# Minibinder design against an Umezawaea anti-sigma factor antagonist

Target, the anti-sigma factor antagonist from Umezawaea sp. Da 62-37: MSGDRSSALASTQVDLVQGVPVLRVIGEIDMTTSEMIRGTLLTCLDTAASTLVLDLNEVTFLASSGLALISEALGYADQRDIAFVVVAGDRSFLRLLQTTSLDELLTIYSGLDPAIAALHDMVATTSPLATGVPRTVE

Starting design, an 85-residue minibinder: QLEAIKELFEAVMELLEQLAQSKSPKAQRLFRQLRRAYREYFAKLVEQYERGEDPDEDEEEELERLQRKYRRAVRELLRDLRRSR

The two are predicted to dock like this:
């Protein structure tokens, strides 16, 4: 029995993929589903060590409440220094993000594999063998 | 739907305002410039939506120009926020 939750219009799945927590949303994100999805998303952010992927590639409809939720999650993750990444390849979703410039605030990949690879490299770089050497600004 | 887009813009603008207020007076000035660009862009979006007809070539050019101005203002603010300590 997974920790997944669902409603008539949407479900969520939480997985660890190569050590990276992934919240996958399936179905419609709107006013009727957004509170359930918000609850799961914030719980993931509360328990995340350093990264979280929000995978929206199986979302069939994304209302403004879903985009507002993503914006809220970004602010929450920023305060907790969590690398928050969104997976979304749908052109209509991407255009809506571009209209409001939310895409400028997010890190977005079109698929899960490149997102995991990017975050896995970040985790490997900060492994127990890493030192406190100052970061270059570029 | 226009109301949905308005709600999203307001959420984005509120997030950017909060980020700018916590950093510096320069970030706050950049946010105010951004808010002005947002208002011009959104007003044009509302105008075209309420008209209900497909925009002609001139109207598309104007909307794209306003969008570029808005997006440029967002990027300038974000650049400053990322550089501020």
């Amino acid at each position: 029995m997974s920790g997944d939750r669902s409603s008539a219009l949407a479900s969520t799945q939480v997985d660890l993929v190569q050590g990276v927590p992934v919240l996958r949303v399936i179905g419609e994100i709107d006013m009727t589903t957004s509170e359930m999805i918000r609850g799961t998303l914030l719980t993931c952010l509360d328990t995340a060590a350093s990264t979280l992927v929000l995978d929206l590639n199986e979302v069939t409809f994304l209302a403004s409440s879903g985009l507002a939720l993503i914006s809220e999650a970004l602010g929450y993750a920023d305060q907790r220094d969590i690398a928050f990444v969104v997976v979304a390849g749908d052109r209509s979703f991407l255009r809506l993000l571009q209209t409001t410039s939310l895409d400028e605030l997010l890190t977005i990949y079109s698929g899960l594999d490149p997102a995991i690879a990017a975050l896995h490299d970040m985790v490997a770089t900060t492994s127990p063998l890493a030192t406190g050497v100052p970061r270059t600004v570029e | 739907q226009l109301e949905a887009i308005k709600e999203l813009f307001e959420a984005v603008m509120e997030l950017l305002e909060q980020l700018a207020q916590s950093k510096s007076p320069k970030a706050q000035r950049l946010f105010r410039q951004l808010r002005r660009a947002y208002r011009e862009y959104f007003a044009k979006l509302v105008e075209q939506y309420e008209r209900g007809e497909d925009p002609d070539e001139d109207e598309e050019e104007e909307l794209e120009r306003l969008q570029r101005k808005y997006r440029r203002a967002v990027r300038e603010l974000l650049r400053d926020l990322r550089r501020s300590r």

The site on the target is mostly helical. It combines a largely nonpolar surface (L67, L96, T99, T100, L102 and L105), accessible backbone from Q98 to T100, and the acidic pair D103 and E104. The starting binder covers the nonpolar surface with helix 1, adds Y41 from helix 2, and meets the backbone and acidic pair with helix 3.

The structures and outcomes here all express how a predictive model sees the interface, and none is a laboratory measurement. Each trial mutates the reference, meaning the best design so far, and is compared with it. Mutations are always in the binder, and target residues are identified as such.

Trial 1. I5F is predicted to be deleterious. I5 rests against target L96, and the phenylalanine keeps that contact while also reaching target T99. The added contact does not explain the setback, and the starting design remains the reference.

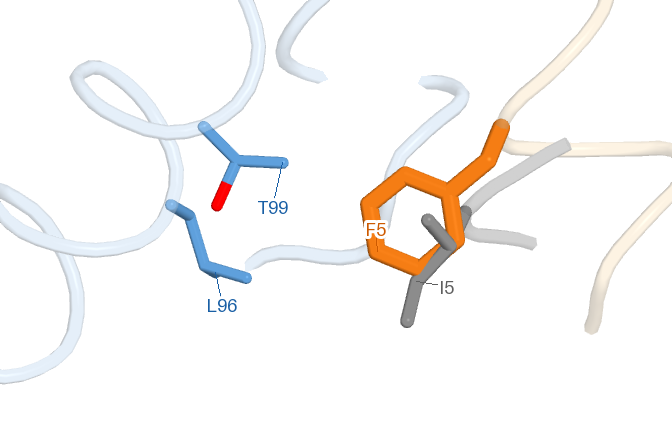
I5F beside target L96 and T99, with the old side chain gray, the new one orange and target residues blue, as in all close-ups. Only one of the repeated predictions is pictured each time, with dashes for its possible hydrogen bonds; the discussion ignores those that don't recur across predictions.

Trial 2. F9L is predicted to be beneficial and is carried forward. F9 lies against target T99 and T100, whereas leucine keeps only T100. Binder Y41 gains a hydrogen bond to the backbone of target T99, Y70 gains one to target S101, and R85 pairs with target D78. In exchange, E7 loses its hydrogen bond to target S64, and L15 and Y70 lose their packing against target L105 and T100, respectively. The smaller side chain may let neighboring polar groups settle closer to the target.

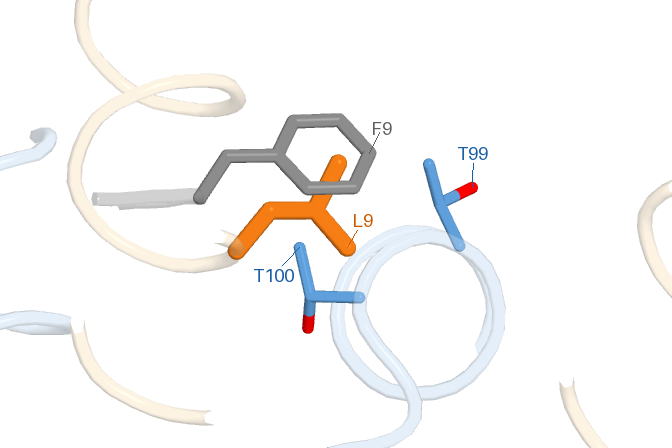
F9L with target T99 and T100.

Trial 3. Y70Q+R85F is predicted to be strongly deleterious. In the reference, Y70 hydrogen-bonds to target S101 and the backbone of target T100, while R85 forms a salt bridge with target D78. The variant cannot be placed reliably on the target. Glutamine lacks tyrosine's ring and reach, and phenylalanine has no charge, so either mutation could contribute.

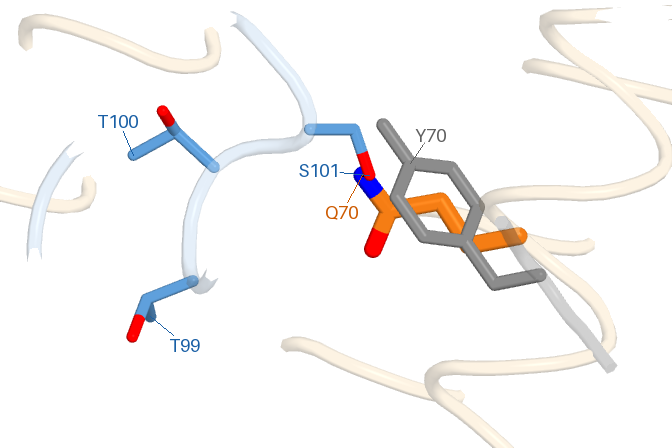
Y70Q with target T99, T100 and S101.

Trial 4. The single mutation R71V is predicted to be strongly deleterious. R71 hydrogen-bonds to the backbone of target Q98 and forms salt bridges with target D103 and E104. A short, nonpolar valine can do neither, and no dependable binding arrangement emerges. This suggests that the arginine anchors helix 3 at the acidic pair.

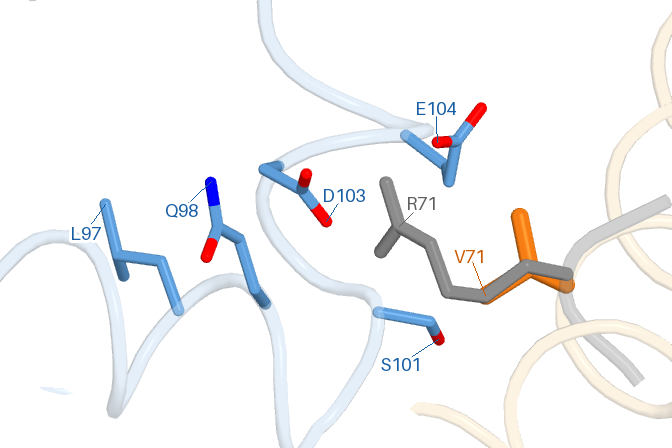
R71V with target Q98, S101, D103 and E104.

Trial 5. Together, E7W+L15V+Q67D+L78I are predicted to be strongly deleterious. Beforehand, L15 contacts target L74 and L78 contacts target E104 and L105, while binder E7 and Q67 only graze the surface. The variant's placement is too uncertain to assign new contacts. Two β-branched replacements for leucine may disturb helical packing, but no one mutation can be blamed.

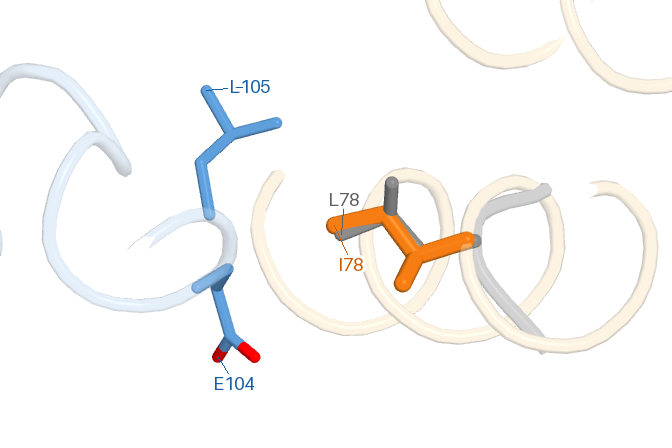
L78I near target E104 and L105, with the variant superimposed on the reference pose.

Trial 6. L8A+L19K is predicted to be strongly beneficial, and the variant becomes the reference. Alanine keeps L8's contacts with target L67 and T100 but gives up target L102. Where L19 hardly reaches target D78, lysine forms a salt bridge with it. Binder Q1 and I5 also engage target S64, and L15 meets target D78, although helix 3 loses some contact with target S101 and E104. Less bulk at position 8 and a complementary charge at 19 may seat helix 1 better, but their contributions are not separated.

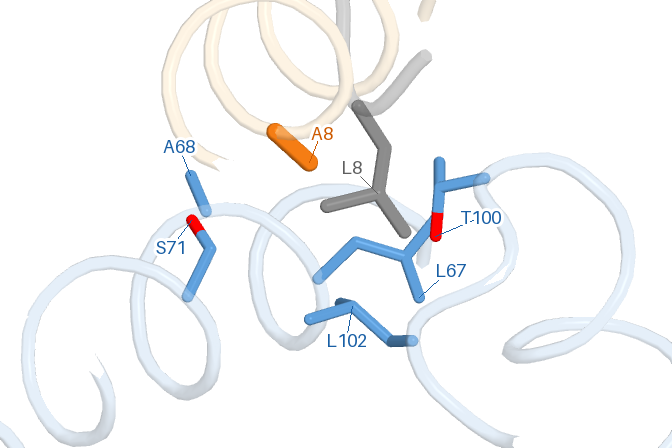
L8A among target L67, A68, S71, T100 and L102.

Trial 7. Q18R is predicted to be neutral. Q18 has no stable contact with the target, and arginine adds a salt bridge to target D78. Because binder K19 already pairs with that aspartate, a second positive charge may have little to add. The reference is unchanged.

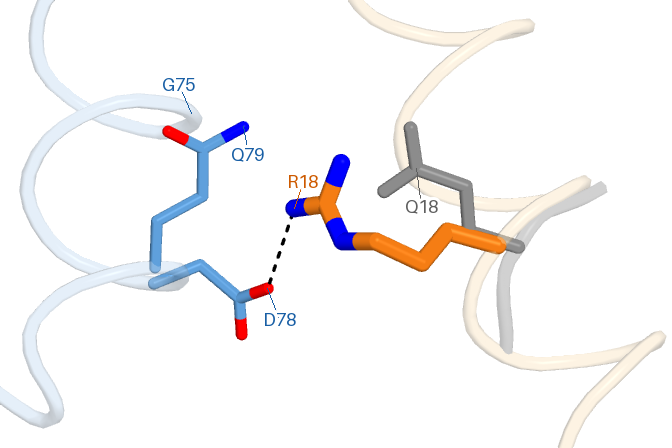
Q18R with target G75, D78 and Q79.

Trial 8. On the current reference, I5F is predicted to be neutral and is not kept. The ring trades isoleucine's contact with target S64 for target L67, T99 and T100, and binder A4 meets target S65. The contrast with trial 1 suggests that the smaller residues now at positions 8 and 9 make a ring easier to accommodate.

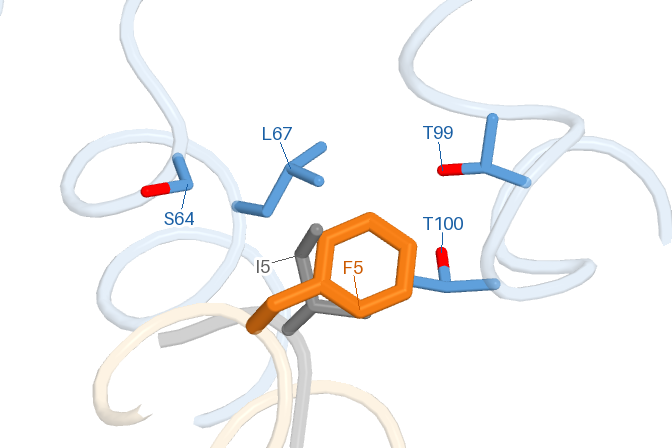
I5F with target S64, L67, T99 and T100.

Trial 9. The pair V12K+Y70H is predicted to be strongly deleterious. V12 sits against target L102 and L105; lysine keeps only L105 of the two and hydrogen-bonds to the backbone of target T100. Histidine loses Y70's hydrogen bond to that backbone and only brushes target T100 and S101. A charge among leucines and a shorter aromatic side chain are both plausible costs.

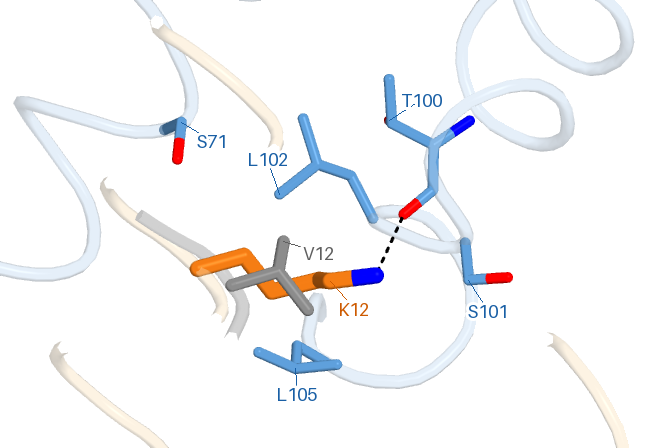
V12K with target S71, T100, S101, L102 and L105.

Trial 10. Q1D is predicted to be neutral, leaving the reference as it is. Both residues make a backbone hydrogen bond to target S64, which probably explains why the side chain matters little.

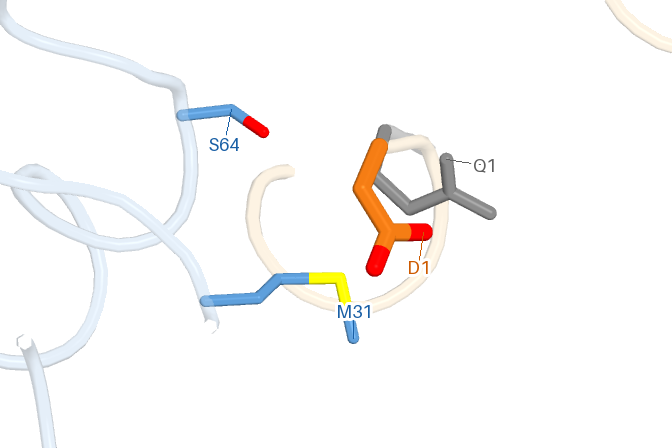
Q1D with target M31 and S64.

Trial 11. L15R is predicted to be deleterious. Arginine preserves leucine's packing against target L74 and D78 and adds a salt bridge to the latter. However, binder K19 loses its own bridge to that aspartate, and R82 loses its hydrogen bond to the backbone of target E104. The arginine seems to displace an existing charge pair, and new contacts from binder R71, V74 and L78 apparently do not compensate.

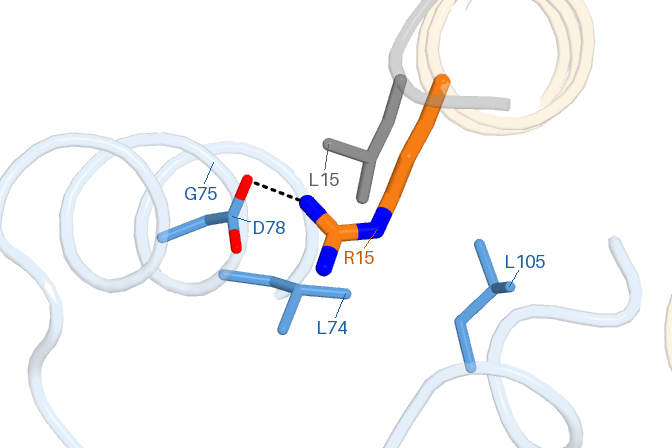
L15R with target L74, G75, D78 and L105.

Trial 12. L16Y+Y41V+R71K+R82L is predicted to be strongly deleterious. In the reference, L16 touches target L105, while binder Y41, R71 and R82 hydrogen-bond to the target backbone at T99, Q98 and E104, respectively. The variant has no reliable docked position. Valine and leucine side chains cannot make those bonds, and lysine keeps arginine's charge without its branched donor group. The combined loss may be responsible, though crowding by Y16 is also possible.

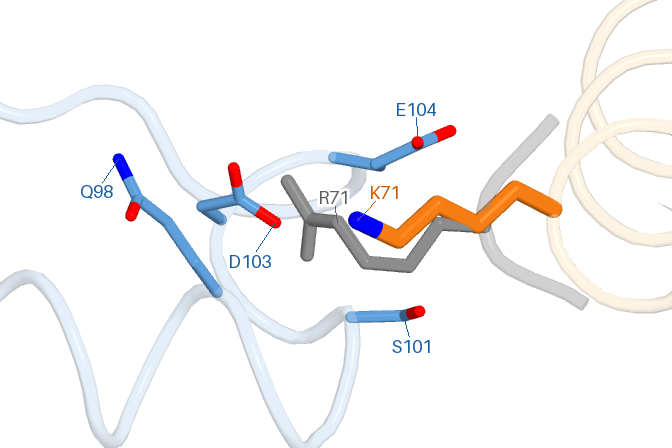
R71K with target Q98, S101, D103 and E104.

Trial 13. K19R+V74A is predicted to be deleterious. Position 19 retains its salt bridge with target D78, but alanine loses most of V74's contact with target S101. Binder L78 gains contact with target L105. Thinner packing at position 74 is a plausible cause, although the arginine is not tested alone.

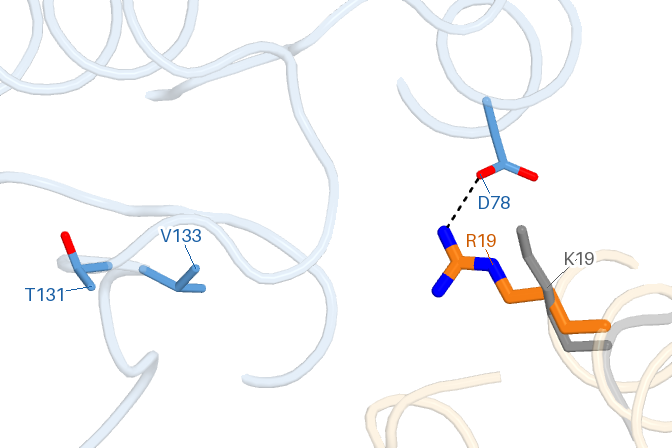
K19R with target D78, T131 and V133.

Trial 14. Q67H is predicted to be neutral and is not retained. Q67 skims target Q98 and T99, and histidine makes a hydrogen bond to the backbone of target Q98. That bond may do little more than replace one to water.

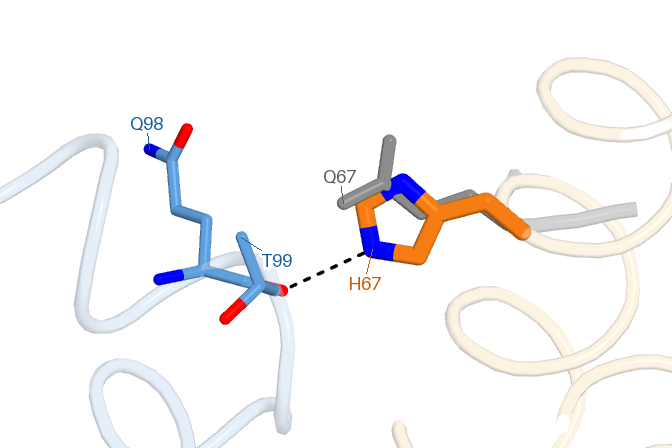
Q67H with target Q98 and T99.

Trial 15. The combination K19M+L78Y+R79D+L81M is predicted to be strongly deleterious. M19 loses the salt bridge to target D78, and position 78 moves its packing from target E104 to L105. Positions 79 and 81 have no lasting target contact before or after. The binder shifts: Q1, A4 and I5 lose contacts with target S64, E7 takes it up, and I5 meets target T99. The lost charge pair or the bulkier Y78 could drive this rearrangement.

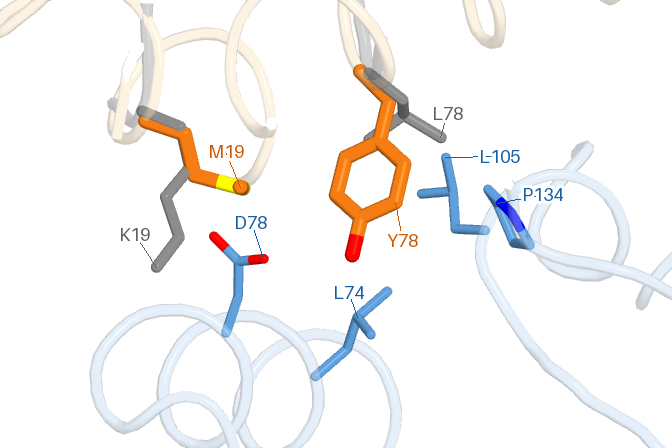
L78Y and K19M near target L74, D78 and L105, with the old binder superimposed on the new pose.

Trial 16. Q1D+A4G+R35D+Q67M is predicted to be beneficial, and all four mutations enter the reference. D1 keeps the backbone hydrogen bond to target S64. A4's packing against that serine gives way to glancing contact between glycine and target S64, S65, L67 and A68, and binder E7 now rests on target A68. Position 35 still has no stable target contact, and M67 skims target Q98 and T99 as glutamine does. Glycine may let helix 1 approach more closely, but the contacts do not clearly explain the gain.

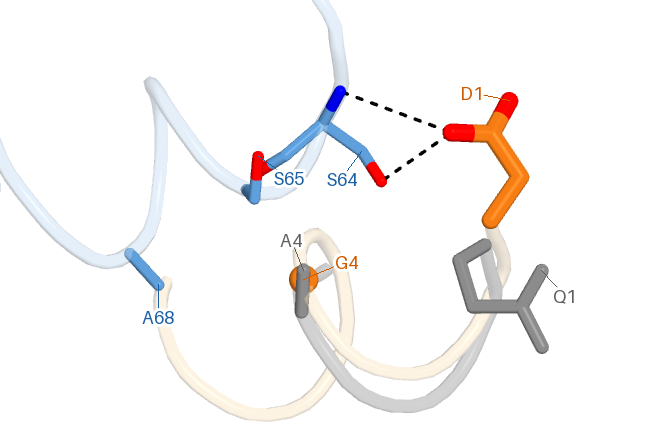
A4G and Q1D with target S64, S65 and A68.

Trial 17. I5F+Q18R is predicted to be neutral. Phenylalanine exchanges I5's contact with target S64 for target T99 and T100. Position 18 goes from no stable contact to only a light touch on target G75, D78 and Q79. The exchange appears roughly even, and neither mutation is kept.

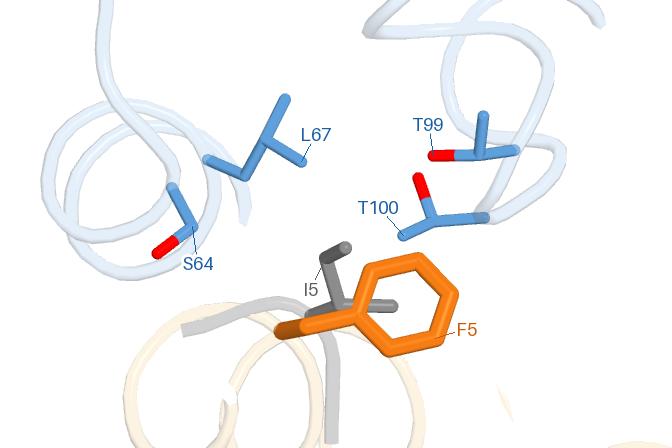
I5F beside target S64, L67, T99 and T100.

Trial 18. L15Y+Q18R is predicted to be neutral, so the reference stands. Tyrosine keeps L15's contacts with target L74 and D78 and extends to target L105, while R18 gains a salt bridge to target D78. Binder A11 and L78 also meet target S71 and L105, respectively. There seems to be room for a ring at position 15, but the extra contacts bring no predicted advantage.

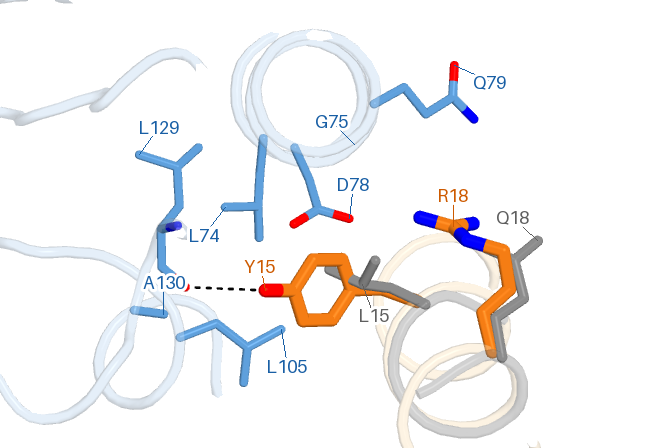
L15Y and Q18R with target L74, G75, D78, Q79 and L105.

Trial 19. A8V+R75K is predicted to be deleterious. Lysine keeps R75's packing and salt bridge with target E104. Valine adds target A68 to alanine's contacts with target L67 and T100, and binder I5 reaches target T100. However, binder E7, V12 and L15 lose their packing against target A68, L102 and D78, respectively. Extra bulk at position 8 may lift helix 1, which would fit trial 6, though R75K could also contribute.

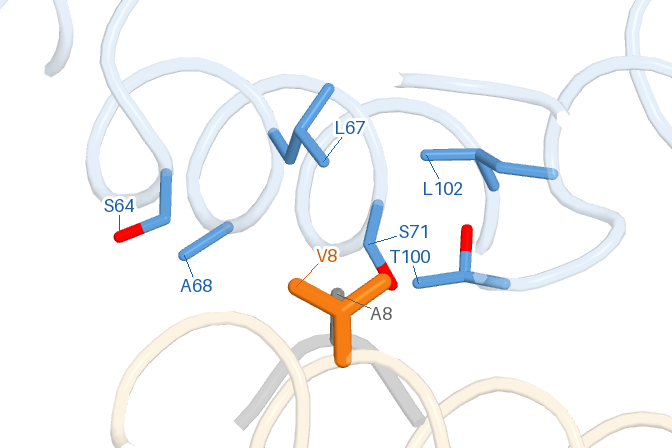
A8V among target S64, L67, A68, S71, T100 and L102.

The best design overall comes from trial 16 and carries Q1D+A4G+L8A+F9L+L19K+R35D+Q67M. Relative to the start, this set is predicted to be strongly beneficial, and the interface is modelled with confidence.

Final design: DLEGIKEALEAVMELLEQKAQSKSPKAQRLFRQLDRAYREYFAKLVEQYERGEDPDEDEEEELERLMRKYRRAVRELLRDLRRSR

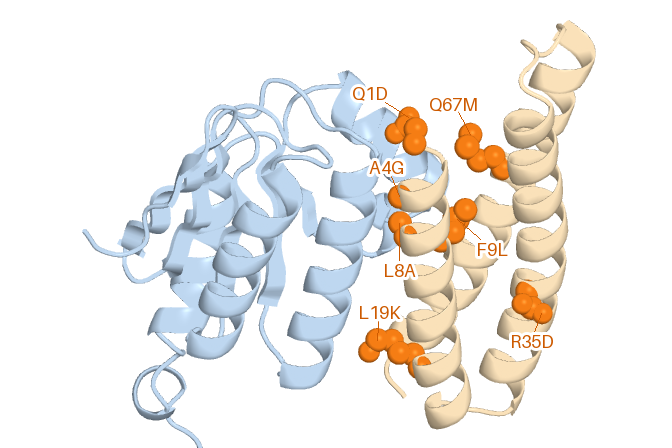
The final complex, with the target pale blue, the binder pale orange and side chains that differ from the start shown as orange spheres.

On helix 1, the predictions favor nonpolar side chains of modest size: A8 and L9 against target T100, V12 and L16 against the target's L102/L105 patch, and L15 against target L74. They also favor a positive partner for target D78 at position 19, although K19 is only introduced together with A8. A second positive charge at 18 adds nothing, and rings at 5 or 15 are at best neutral.

On helices 2 and 3, the favored designs use long hydrogen-bond donors to reach the target backbone: Y41, Y70, R71 and R82. Binder R71 and R75 complement the target's acidic pair, with V74 and L78 supplying packing nearby. The clearest changes to avoid are a short nonpolar residue at 71 and arginine at 15. With less certainty, because the mutations come in combinations, the predictions also disfavor more bulk at 8, a charge at 12, loss of the charge at 19, shorter side chains at 70 or 74, and replacement of L78.